Target, an aromatic ring hydroxylase from Archaea (possibly one domain of a longer protein): MVDKDTVLEKLKEVYDPEIPFNIVDLGFIRDVVIDENGNVTVKMVLTSPFCPMMRYIIGNIKSKVREIKGVNEVNVVILDERWNPDMMSDEVKKKLGFTD

Starting binder, an antibody Fv given as VH and then VL: VH: EVKLQESGAELVKPGASVKLSCKASGYTFTSYNIDWVKQRPGQGLEWIGNIYPGTLYLNYNEKFKNKATLTVDTSSSTAYMQLSSLTSDDSAVYYCARRSYLDLPPNPESRLFWGQGTSVTVSS VL: DIVMTQSQKFMSTSVGDRVSITCKASQNIDTYVSWYQQKPGKSPKPLIYWAKKRYTGVPDRFTGSRSGTDFTLTISNVQSEDLADYFCEQYYDPPVTFGAGTKLELK

In silico complex, binder last:
């Protein structure tokens, strides 16, 4: 019942605490996996191992995804891949001056 | 205007402790890491560690874990570094710097600002 | 710890020249590299972050580039005010580490 696009649209309601862009457009979310029981796994990358706010971002992810009808458990997995500026949407790159 | 004002030069005896300060102004103190960096004369830079004043989250370079203690006083927007059991190897210039590791600010200057440095001299 | 190696301790140049300062990382660090300029008695001045992005106010003659784990700061049309020490920095994993520096001198 829950699909990936619905989860991704909901994740656009989660913002970085310092930058006024959502975590999908910033490129933090790399994959969303949903099983037949409505268990959602959000796969994301780290911007920095020094980041004190990562727990808040993960908590907001879980809270927002749980608002979706049919969602059971929400898990967040941190991938080995590290975030870099090229992962941002073209619009965000342009606004932050990452266009060559 | 973002400013990091570090405390004045210190002349201290071996075995003593010293507490350096870094007073921040011009920004929300609790929203950025404060990093501390050591530079000995004629040598490169060594990262000591950082503290996030908003949550008191700490990261230490293992090399300095038993030498440096990082604290903050949010009411005065001031970060502190205490150096203990001082030896001649601790004689250096010490910098504080405001850093963000979380995000990409719209203005690159808001990502990184250095204080002017504090000279510590350990004399026998 | 991630080692950042600046193999050239000194480089001699002339005003108007092009110089390239290199820095090699001991492992993959993606683009988590900054470059700093430092003059005697002064705090480091940030030049480049994310391997190639200039800080505001840094002249276009400063460019950063990456090839794998090799990072390069290039100064085109060197000016006398560019004579300084230059350090690379990685901020990929703790502890943050710096290159030993390259001193740019006038011939």
């Amino acid at each position: 019942m829950v699909d990936k696009d619905t989860v991704l649209e909901k994740l656009k309601e989660v913002y970085d605490p310092e930058i006024p862009f959502n975590i999908v457009d910033l490129g933090f979310i790399r994959d969303v996996v949903i099983d037949e029981n409505g268990n959602v796994t959000v796969k994301m990358v780290l911007t920095s191992p020094f980041c004190p706010m990562m727990r808040y971002i993960i908590g907001n992810i879980k809270s927002k995804v749980r608002e979706i009808k049919g969602v059971n458990e929400v898990n967040v997995v941190i991938l080995d891949e590290r975030w870099n500026p090229d992962m941002m949407s073209d619009e965000v790159k342009k606004k932050l001056g990452f266009t060559d | 205007e973002v400013k990091l004002q570090e405390s004045g030069a210190e002349l201290v005896k071996p075995g003593a402790s010293v507490k350096l300060s870094c007073k921040a102004s011009g920004y929300t103190f609790t929203s950025y890491n404060i990093d501390w960096v050591k530079q000995r004369p004629g040598q490169g830079l060594e990262w000591i560690g950082n503290i996030y004043p908003g949550t008191l989250y700490l990261n230490y370079n293992e090399k300095f874990k038993n030498k440096a203690t990082l604290t903050v006083d949010t009411s005065s927007s001031t970060a502190y570094m205490q150096l203990s059991s001082l030896t001649s190897d601790d004689s250096a210039v010490y910098y504080c710097a405001r850093r963000s590791y979380l995000d990409l600010p719209p203005n690159p200057e808001s990502r990184l600002f250095w204080g002017q440095g504090t000279s510590v001299t350990v004399s026998s | 710890d991630i080692v950042m190696t600046q193999s050239q301790k000194f480089m001699s140049t002339s005003v108007g020249d092009r110089v390239s300062i290199t820095c090699k990382a001991s492992q993959n660090i993606d683009t988590y590299v900054s470059w700093y300029q430092q003059k005697p008695g002064k705090s480091p001045k940030p030049l480049i972050y994310w391997a190639k992005k200039r800080y505001t106010g840094v002249p276009d003659r400063f460019t950063g580039s990456r090839s794998g784990t090799d990072f390069t700061l290039t100064i085109s049309n060197v000016q006398s005010e560019d004579l300084a020490d230059y350090f690379c920095e990685q901020y990929y994993d703790p502890p943050v580490t710096f290159g030993a520096g390259t001193k740019l001198e006038l011939k």

Every structure and binding effect described here was computed; none was measured. Numbering is sequential along each chain. Binder residues carry the prefix VH or VL, and residues without one belong to the target.

The site was a mostly nonpolar surface with a few charges. On one side lay the loop P49, F50, C51, P52 and M53. In the starting model, VH W47 and Y101 and VL P94 and V96 packed against F50, while VH Y52 and Y57 covered P52. On the other side, VH L104 and VL W50 met W83 and F98. Two charges framed the site: E18, hydrogen-bonded by VH S100, and R82, held by VL D93 in a salt bridge and contacted by VL Y32 and Y92.

## Step 1: VH Y101F, VL Y32L, VL Y92M

Three tyrosines were replaced together by less polar residues. The set was inferior by the score, so the parent sequence stayed as it was. VH Y101 had packed on F50, VL Y32 had hydrogen-bonded to the backbone of T47 and W83, and VL Y92 had lain against R82. None of the replacements was placed with confidence, so their contacts cannot be read. Leucine at VL 32 cannot make a side-chain hydrogen bond, which may have been part of the cost.

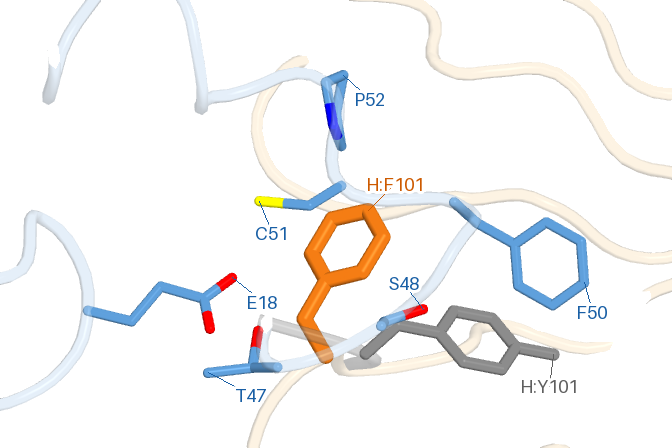
VH Y101F, with the old side chain in gray and the new one in orange, near the target's E18, F50, C51 and P52 in blue. Throughout, dashed lines are the polar contacts of just the one model drawn; a bond that most other predictions lack is treated as absent in the text.

## Step 2: VH E109Y, VL K53Q, VL P94A

This step joined one heavy-chain mutation to two in the light chain. Together they outperformed the parent sequence in silico and were carried forward. VH E109 had made no lasting contact, whereas Y109 packed on I19. VL K53 had bonded to the backbone of G97; Q53 bonded to that of T99 and also packed on F98. VL A94 kept the contact with F50 but gave up P49. An aromatic ring probably suits nonpolar I19 better than a charged glutamate, though the three effects were not separated.

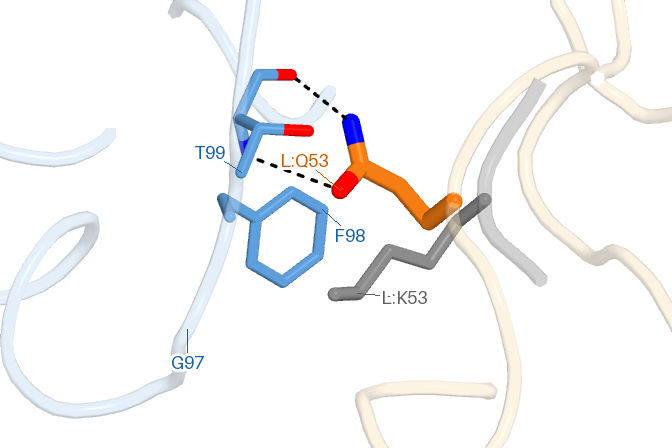
VL K53Q near the target's G97, F98 and T99.

## Step 3: VL Y32R, VL D93S

Both mutations fell close to the target's R82. Predicted affinity fell, and the parent sequence was kept. R32 still bonded to the backbone of W83 but lost T47 and brought a second positive charge near R82. S93 gave up the salt bridge with R82 and only grazed P49. VL Q53 also lost its contacts with F98 and T99. The likeliest reason is charge: one mutation added repulsion and the other removed attraction.

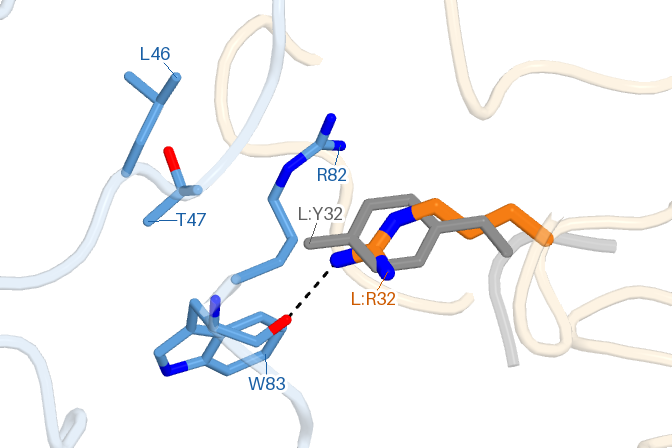
VL Y32R near the target's T47, R82 and W83.

## Step 4: VH S100P, VL A94N

One mutation faced E18 and the other F50. The pair was predicted to be neutral and was not adopted. P100 lost the hydrogen bond to E18, and N94 no longer held F50. Elsewhere, VH W47 and VL V96 also let go of F50, and VH L104 let go of W83. So many losses would suggest a decline, so the contacts do not explain this result.

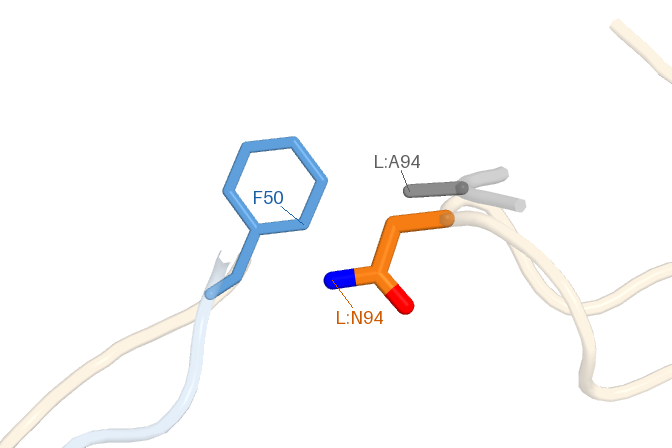
VL A94N near the target's F50.

## Step 5: VH Y101F, VL Y92F

Here two tyrosines each lost only a hydroxyl group. The score barely moved, and the parent sequence stayed. VH F101 still packed on C51, P52 and M53, though no longer on P17 or E18. VL F92 kept both its packing on R82 and its own backbone's hydrogen bond to that residue. The aromatic ring, more than the hydroxyl, seems to matter at these two positions.

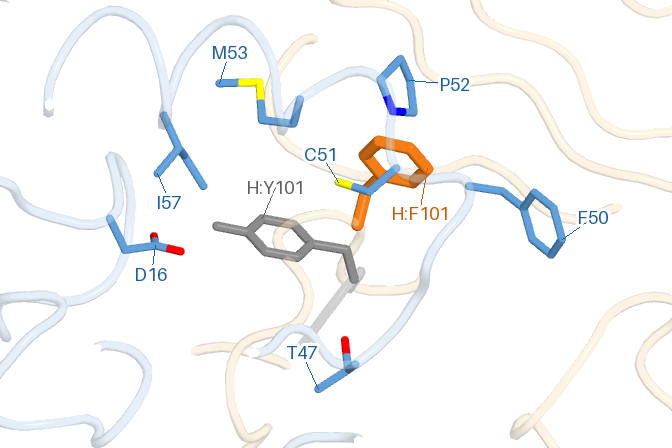
VH Y101F near the target's F50, C51, P52 and M53.

## Step 6: VL Y91E, VL A94L

These neighbouring mutations sat by F50. Together they were predicted to be strongly deleterious, and the parent sequence was retained. VL Y91 had made only slight contact with P49, F50 and R82, while A94 had packed on F50. Neither new side chain had a reliable modelled position, so the contacts cannot say which did the harm. Putting a charge in place of an aromatic ring beside F50 is one plausible cost.

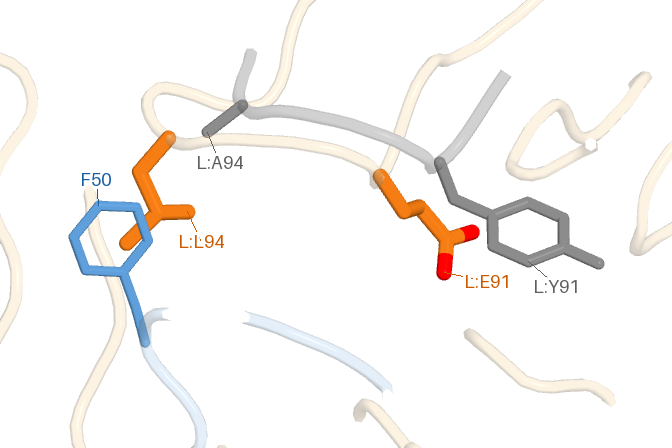
VL Y91E and A94L near the target's F50.

## Step 7: VH P106I, VH P108G, VL D30N

Two prolines in the third heavy-chain loop and one light-chain aspartate changed here. The combination was superior by the score and became the new parent sequence. None of the three sites gained a firm contact of its own; VL N30, like D30, merely brushed N84. The differences lay nearby. VH L102 now packed on W83, L104 on L96, and R111 formed a salt bridge with E18, while VH S100 lost E18, P105 lost F98 and VL Y32 lost T47. Any benefit may therefore have been indirect, through the extra nonpolar packing.

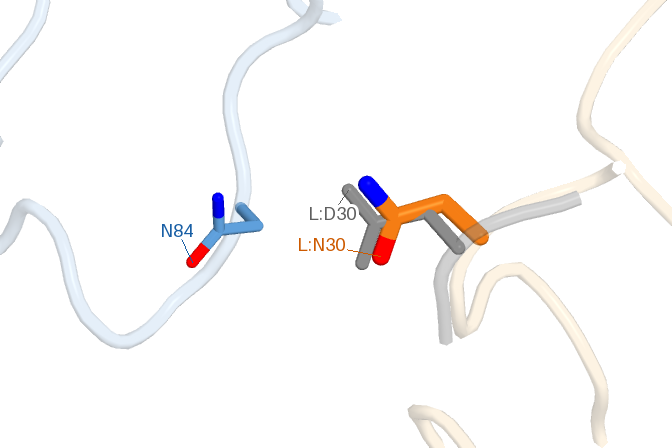
VL D30N near the target's N84.

## Step 8: VH Y32V, VH Y57R, VH L102V

All three heavy-chain loops were mutated at once. The trio underperformed in silico and was dropped. V32 stayed at the edge of E18, as Y32 had. R57 exchanged packing on P52 for a hydrogen bond to the backbone of C51. V102 reached I19 and T47 but lost F28 and W83. VL Y32 regained T47, while VL Y49 lost F98. Valine is smaller than leucine, which may be why it covered less of the nonpolar surface.

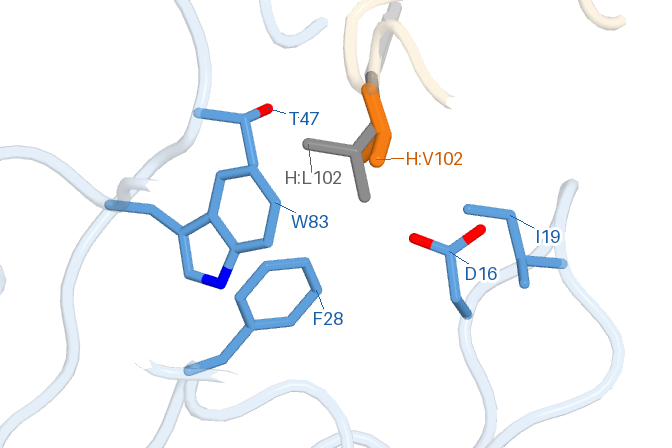
VH L102V near the target's I19, F28, T47 and W83.

## Step 9: VH S100I, VL T31I

Two small polar residues became isoleucine. Predicted affinity fell sharply, and the parent sequence stood. Both originals had made only light contact, VH S100 with E18 and VL T31 with P85, and neither isoleucine was modelled with confidence. A bulky nonpolar side chain is a doubtful partner for the charge on E18, but the size of the drop remains unexplained by contacts.

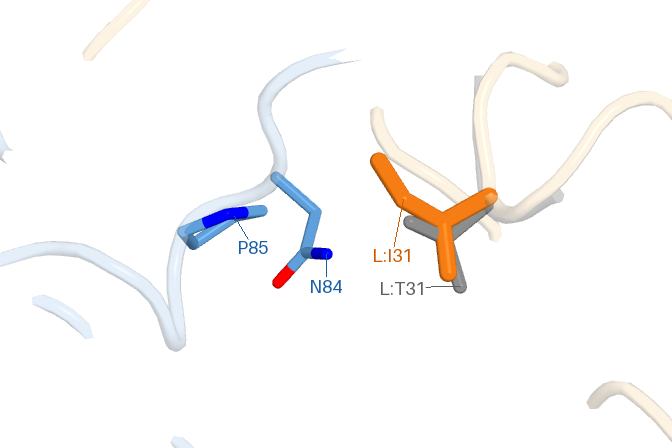
VL T31I near the target's N84 and P85.

## Step 10: VL Y92I, VL V96A

Both mutations lay in the third light-chain loop. The pair was predicted to be deleterious and was set aside. I92 kept its backbone's hydrogen bond to R82 but lost the side-chain packing there. A96 no longer reached F50. VL W50 picked up N84, evidently without making up the difference. Alanine was probably too small to fill the space valine had occupied against F50.

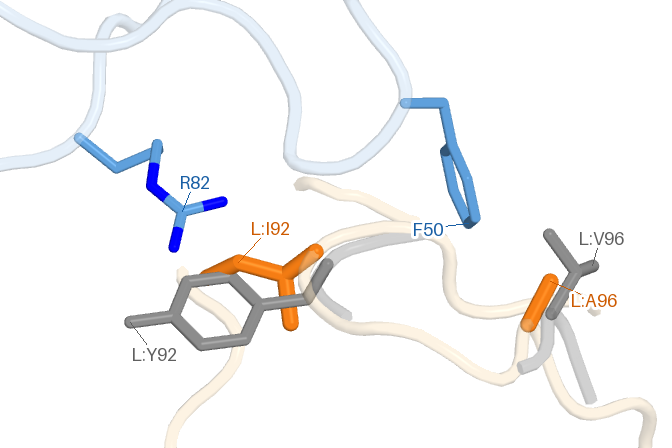
VL Y92I and V96A near the target's F50 and R82.

## Step 11: VH R111G, VH L112I

These adjacent mutations lay late in the third heavy-chain loop. They were predicted to be beneficial, and the parent sequence was updated. G111 gave up the salt bridge with E18 and the packing on I19, and position 112 had no firm contact before or after. VH L104 also lost M88. In exchange, VH N33 bonded to the backbone of F50, Y57 to that of P49, and S100 again to E18. These new polar contacts may have outweighed the lost charge pair.

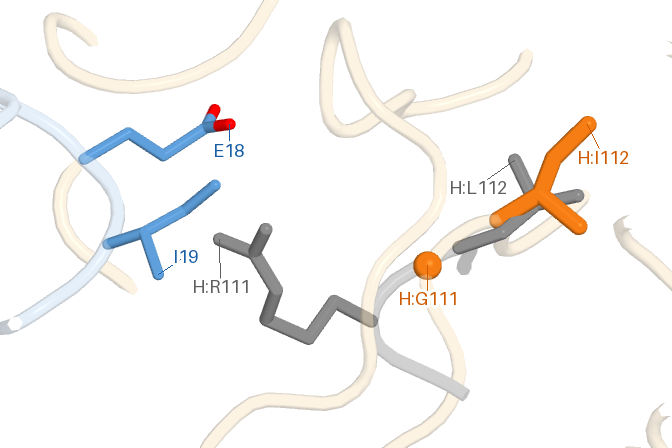
VH R111G and L112I near the target's E18 and I19.

## Step 12: VH N50M, VH Y52H

Two residues of the second heavy-chain loop were exchanged. The double mutant outperformed its parent in silico and replaced it. M50, like N50, sat only lightly against F50, and H52 kept P52 but left M53. Nearby, VH T55 took up M53, N59 bonded to the backbone of P49, and Y101 added I19, while I106 lost E18. A nonpolar methionine may be better company for F50 than asparagine, though the pair was not tested separately.

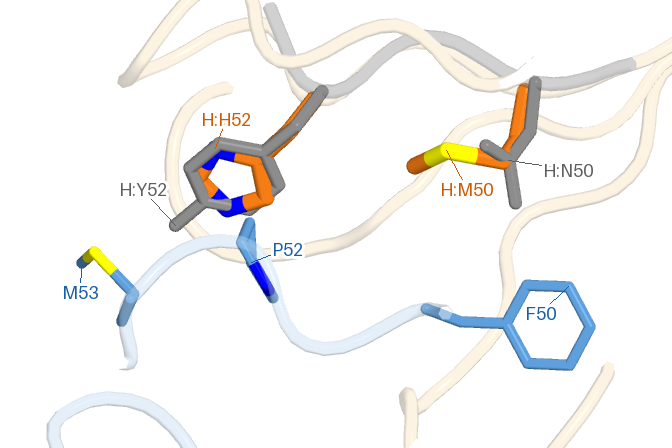
VH N50M and Y52H near the target's F50, P52 and M53.

## Step 13: VH Y57G, VH Y101S, VL V96I

Two heavy-chain tyrosines were cut down, and a light-chain valine was enlarged. The set was inferior by the score, and the parent sequence was unchanged. G57 lost its bond to the backbone of P49 and its packing on F50 and P52. S101 kept hydrogen bonds to E18 and some packing on C51, but lost D16, I19, S48, F50 and P52. VL I96 still packed on F50. The loss of two large aromatic side chains is the simplest explanation.

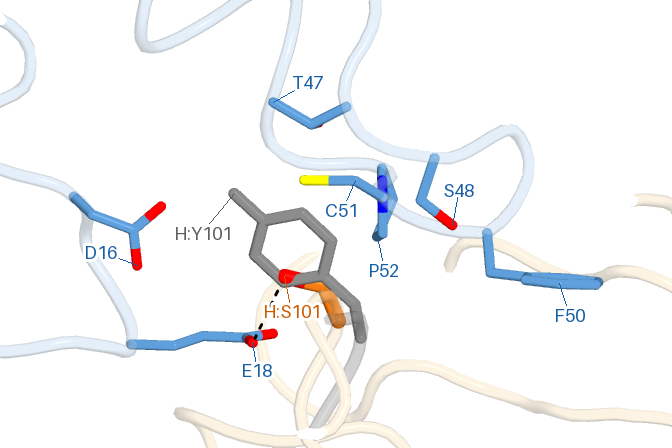
VH Y101S near the target's D16, E18, F50, C51 and P52.

## Step 14: VH S31N, VH H52R, VH P105V

These mutations were spread over the three heavy-chain loops. Predicted affinity fell, leaving the parent sequence in place. R52 formed a salt bridge with E18 and packed on both P52 and M53, more than H52 had done. N31 and V105 made the same faint contacts as before. However, VH T55 lost M53, N59 lost P49 and Y101 lost I19. The opposite charge near E18 perhaps came at the expense of these neighbours.

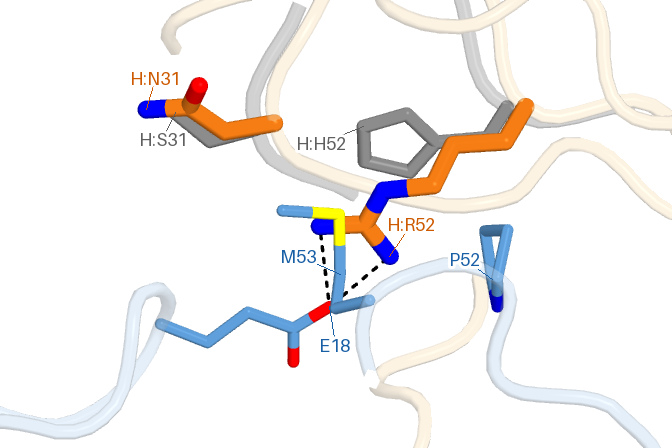
VH S31N and H52R near the target's E18, P52 and M53.

## Step 15: VH H52Y, VH S100L

One mutation restored the starting residue at VH 52, and the other made VH 100 nonpolar. The pair underperformed in silico and was not adopted. Y52 bonded to E18 and packed on E18, P52 and M53. L100 packed on E18 but could not hydrogen-bond to it, while VH T55 lost M53 and Y57 lost F50. Trading a polar side chain for a nonpolar one beside an acid is a likely part of the cost.

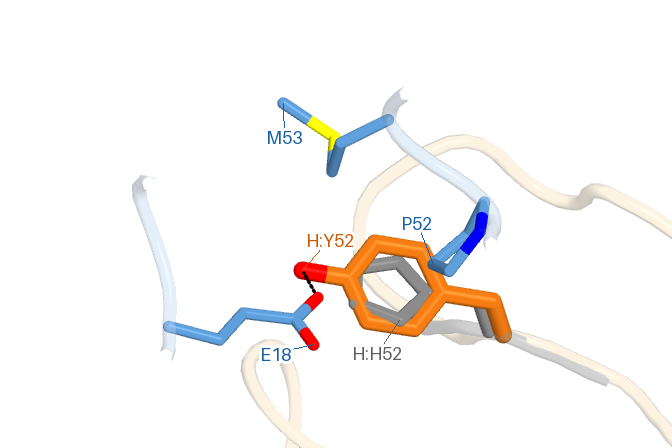
VH H52Y near the target's E18, P52 and M53.

## The final design

The best design was the parent sequence set at step 12, predicted to be far superior to the start. It carries VH N50M, Y52H, P106I, P108G, E109Y, R111G and L112I, with VL D30N, K53Q and P94A.

Final binder, VH and then VL: VH: EVKLQESGAELVKPGASVKLSCKASGYTFTSYNIDWVKQRPGQGLEWIGMIHPGTLYLNYNEKFKNKATLTVDTSSSTAYMQLSSLTSDDSAVYYCARRSYLDLPINGYSGIFWGQGTSVTVSS VL: DIVMTQSQKFMSTSVGDRVSITCKASQNINTYVSWYQQKPGKSPKPLIYWAKQRYTGVPDRFTGSRSGTDFTLTISNVQSEDLADYFCEQYYDAPVTFGAGTKLELK

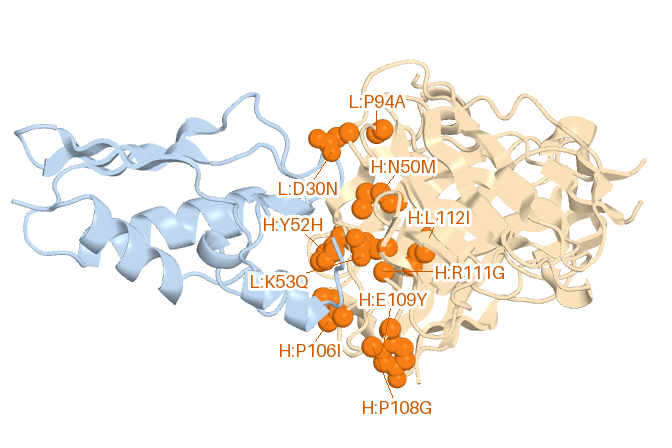
The whole final complex, with the target in pale blue, the binder in pale orange and the side chains that differ from the start as orange spheres.

## What this target wants from a binder

The predictions favor aromatic side chains around the F50 loop. VH 101 tolerated phenylalanine, but serine there belonged to a losing set. VH Y57 bridged P49, F50 and P52, and both sets that replaced it lost. At VL 96, valine fitted F50, while alanine and isoleucine appeared only in losing sets. VL 94 seems to want a small residue: alanine served, asparagine was neutral, and leucine came with a steep fall.

Near R82, the predictions favor an aromatic at VL 92, aspartate at VL 93 and tyrosine at VL 32; added positive charge is best avoided. Beside E18, serine at VH 100 looks suitable. Proline was tolerated, but isoleucine and leucine came with losses. Toward W83 and F98, nonpolar VH L102 and L104 and VL W50 carry the contact, with VL Q53 adding both packing and a hydrogen bond.

Most of these mutations were tested in groups, so the individual lessons remain tentative. VH 52 adds a caution: arginine and tyrosine both made more contacts there than histidine, yet their sets scored worse. A new contact is worth having only if its neighbours keep theirs.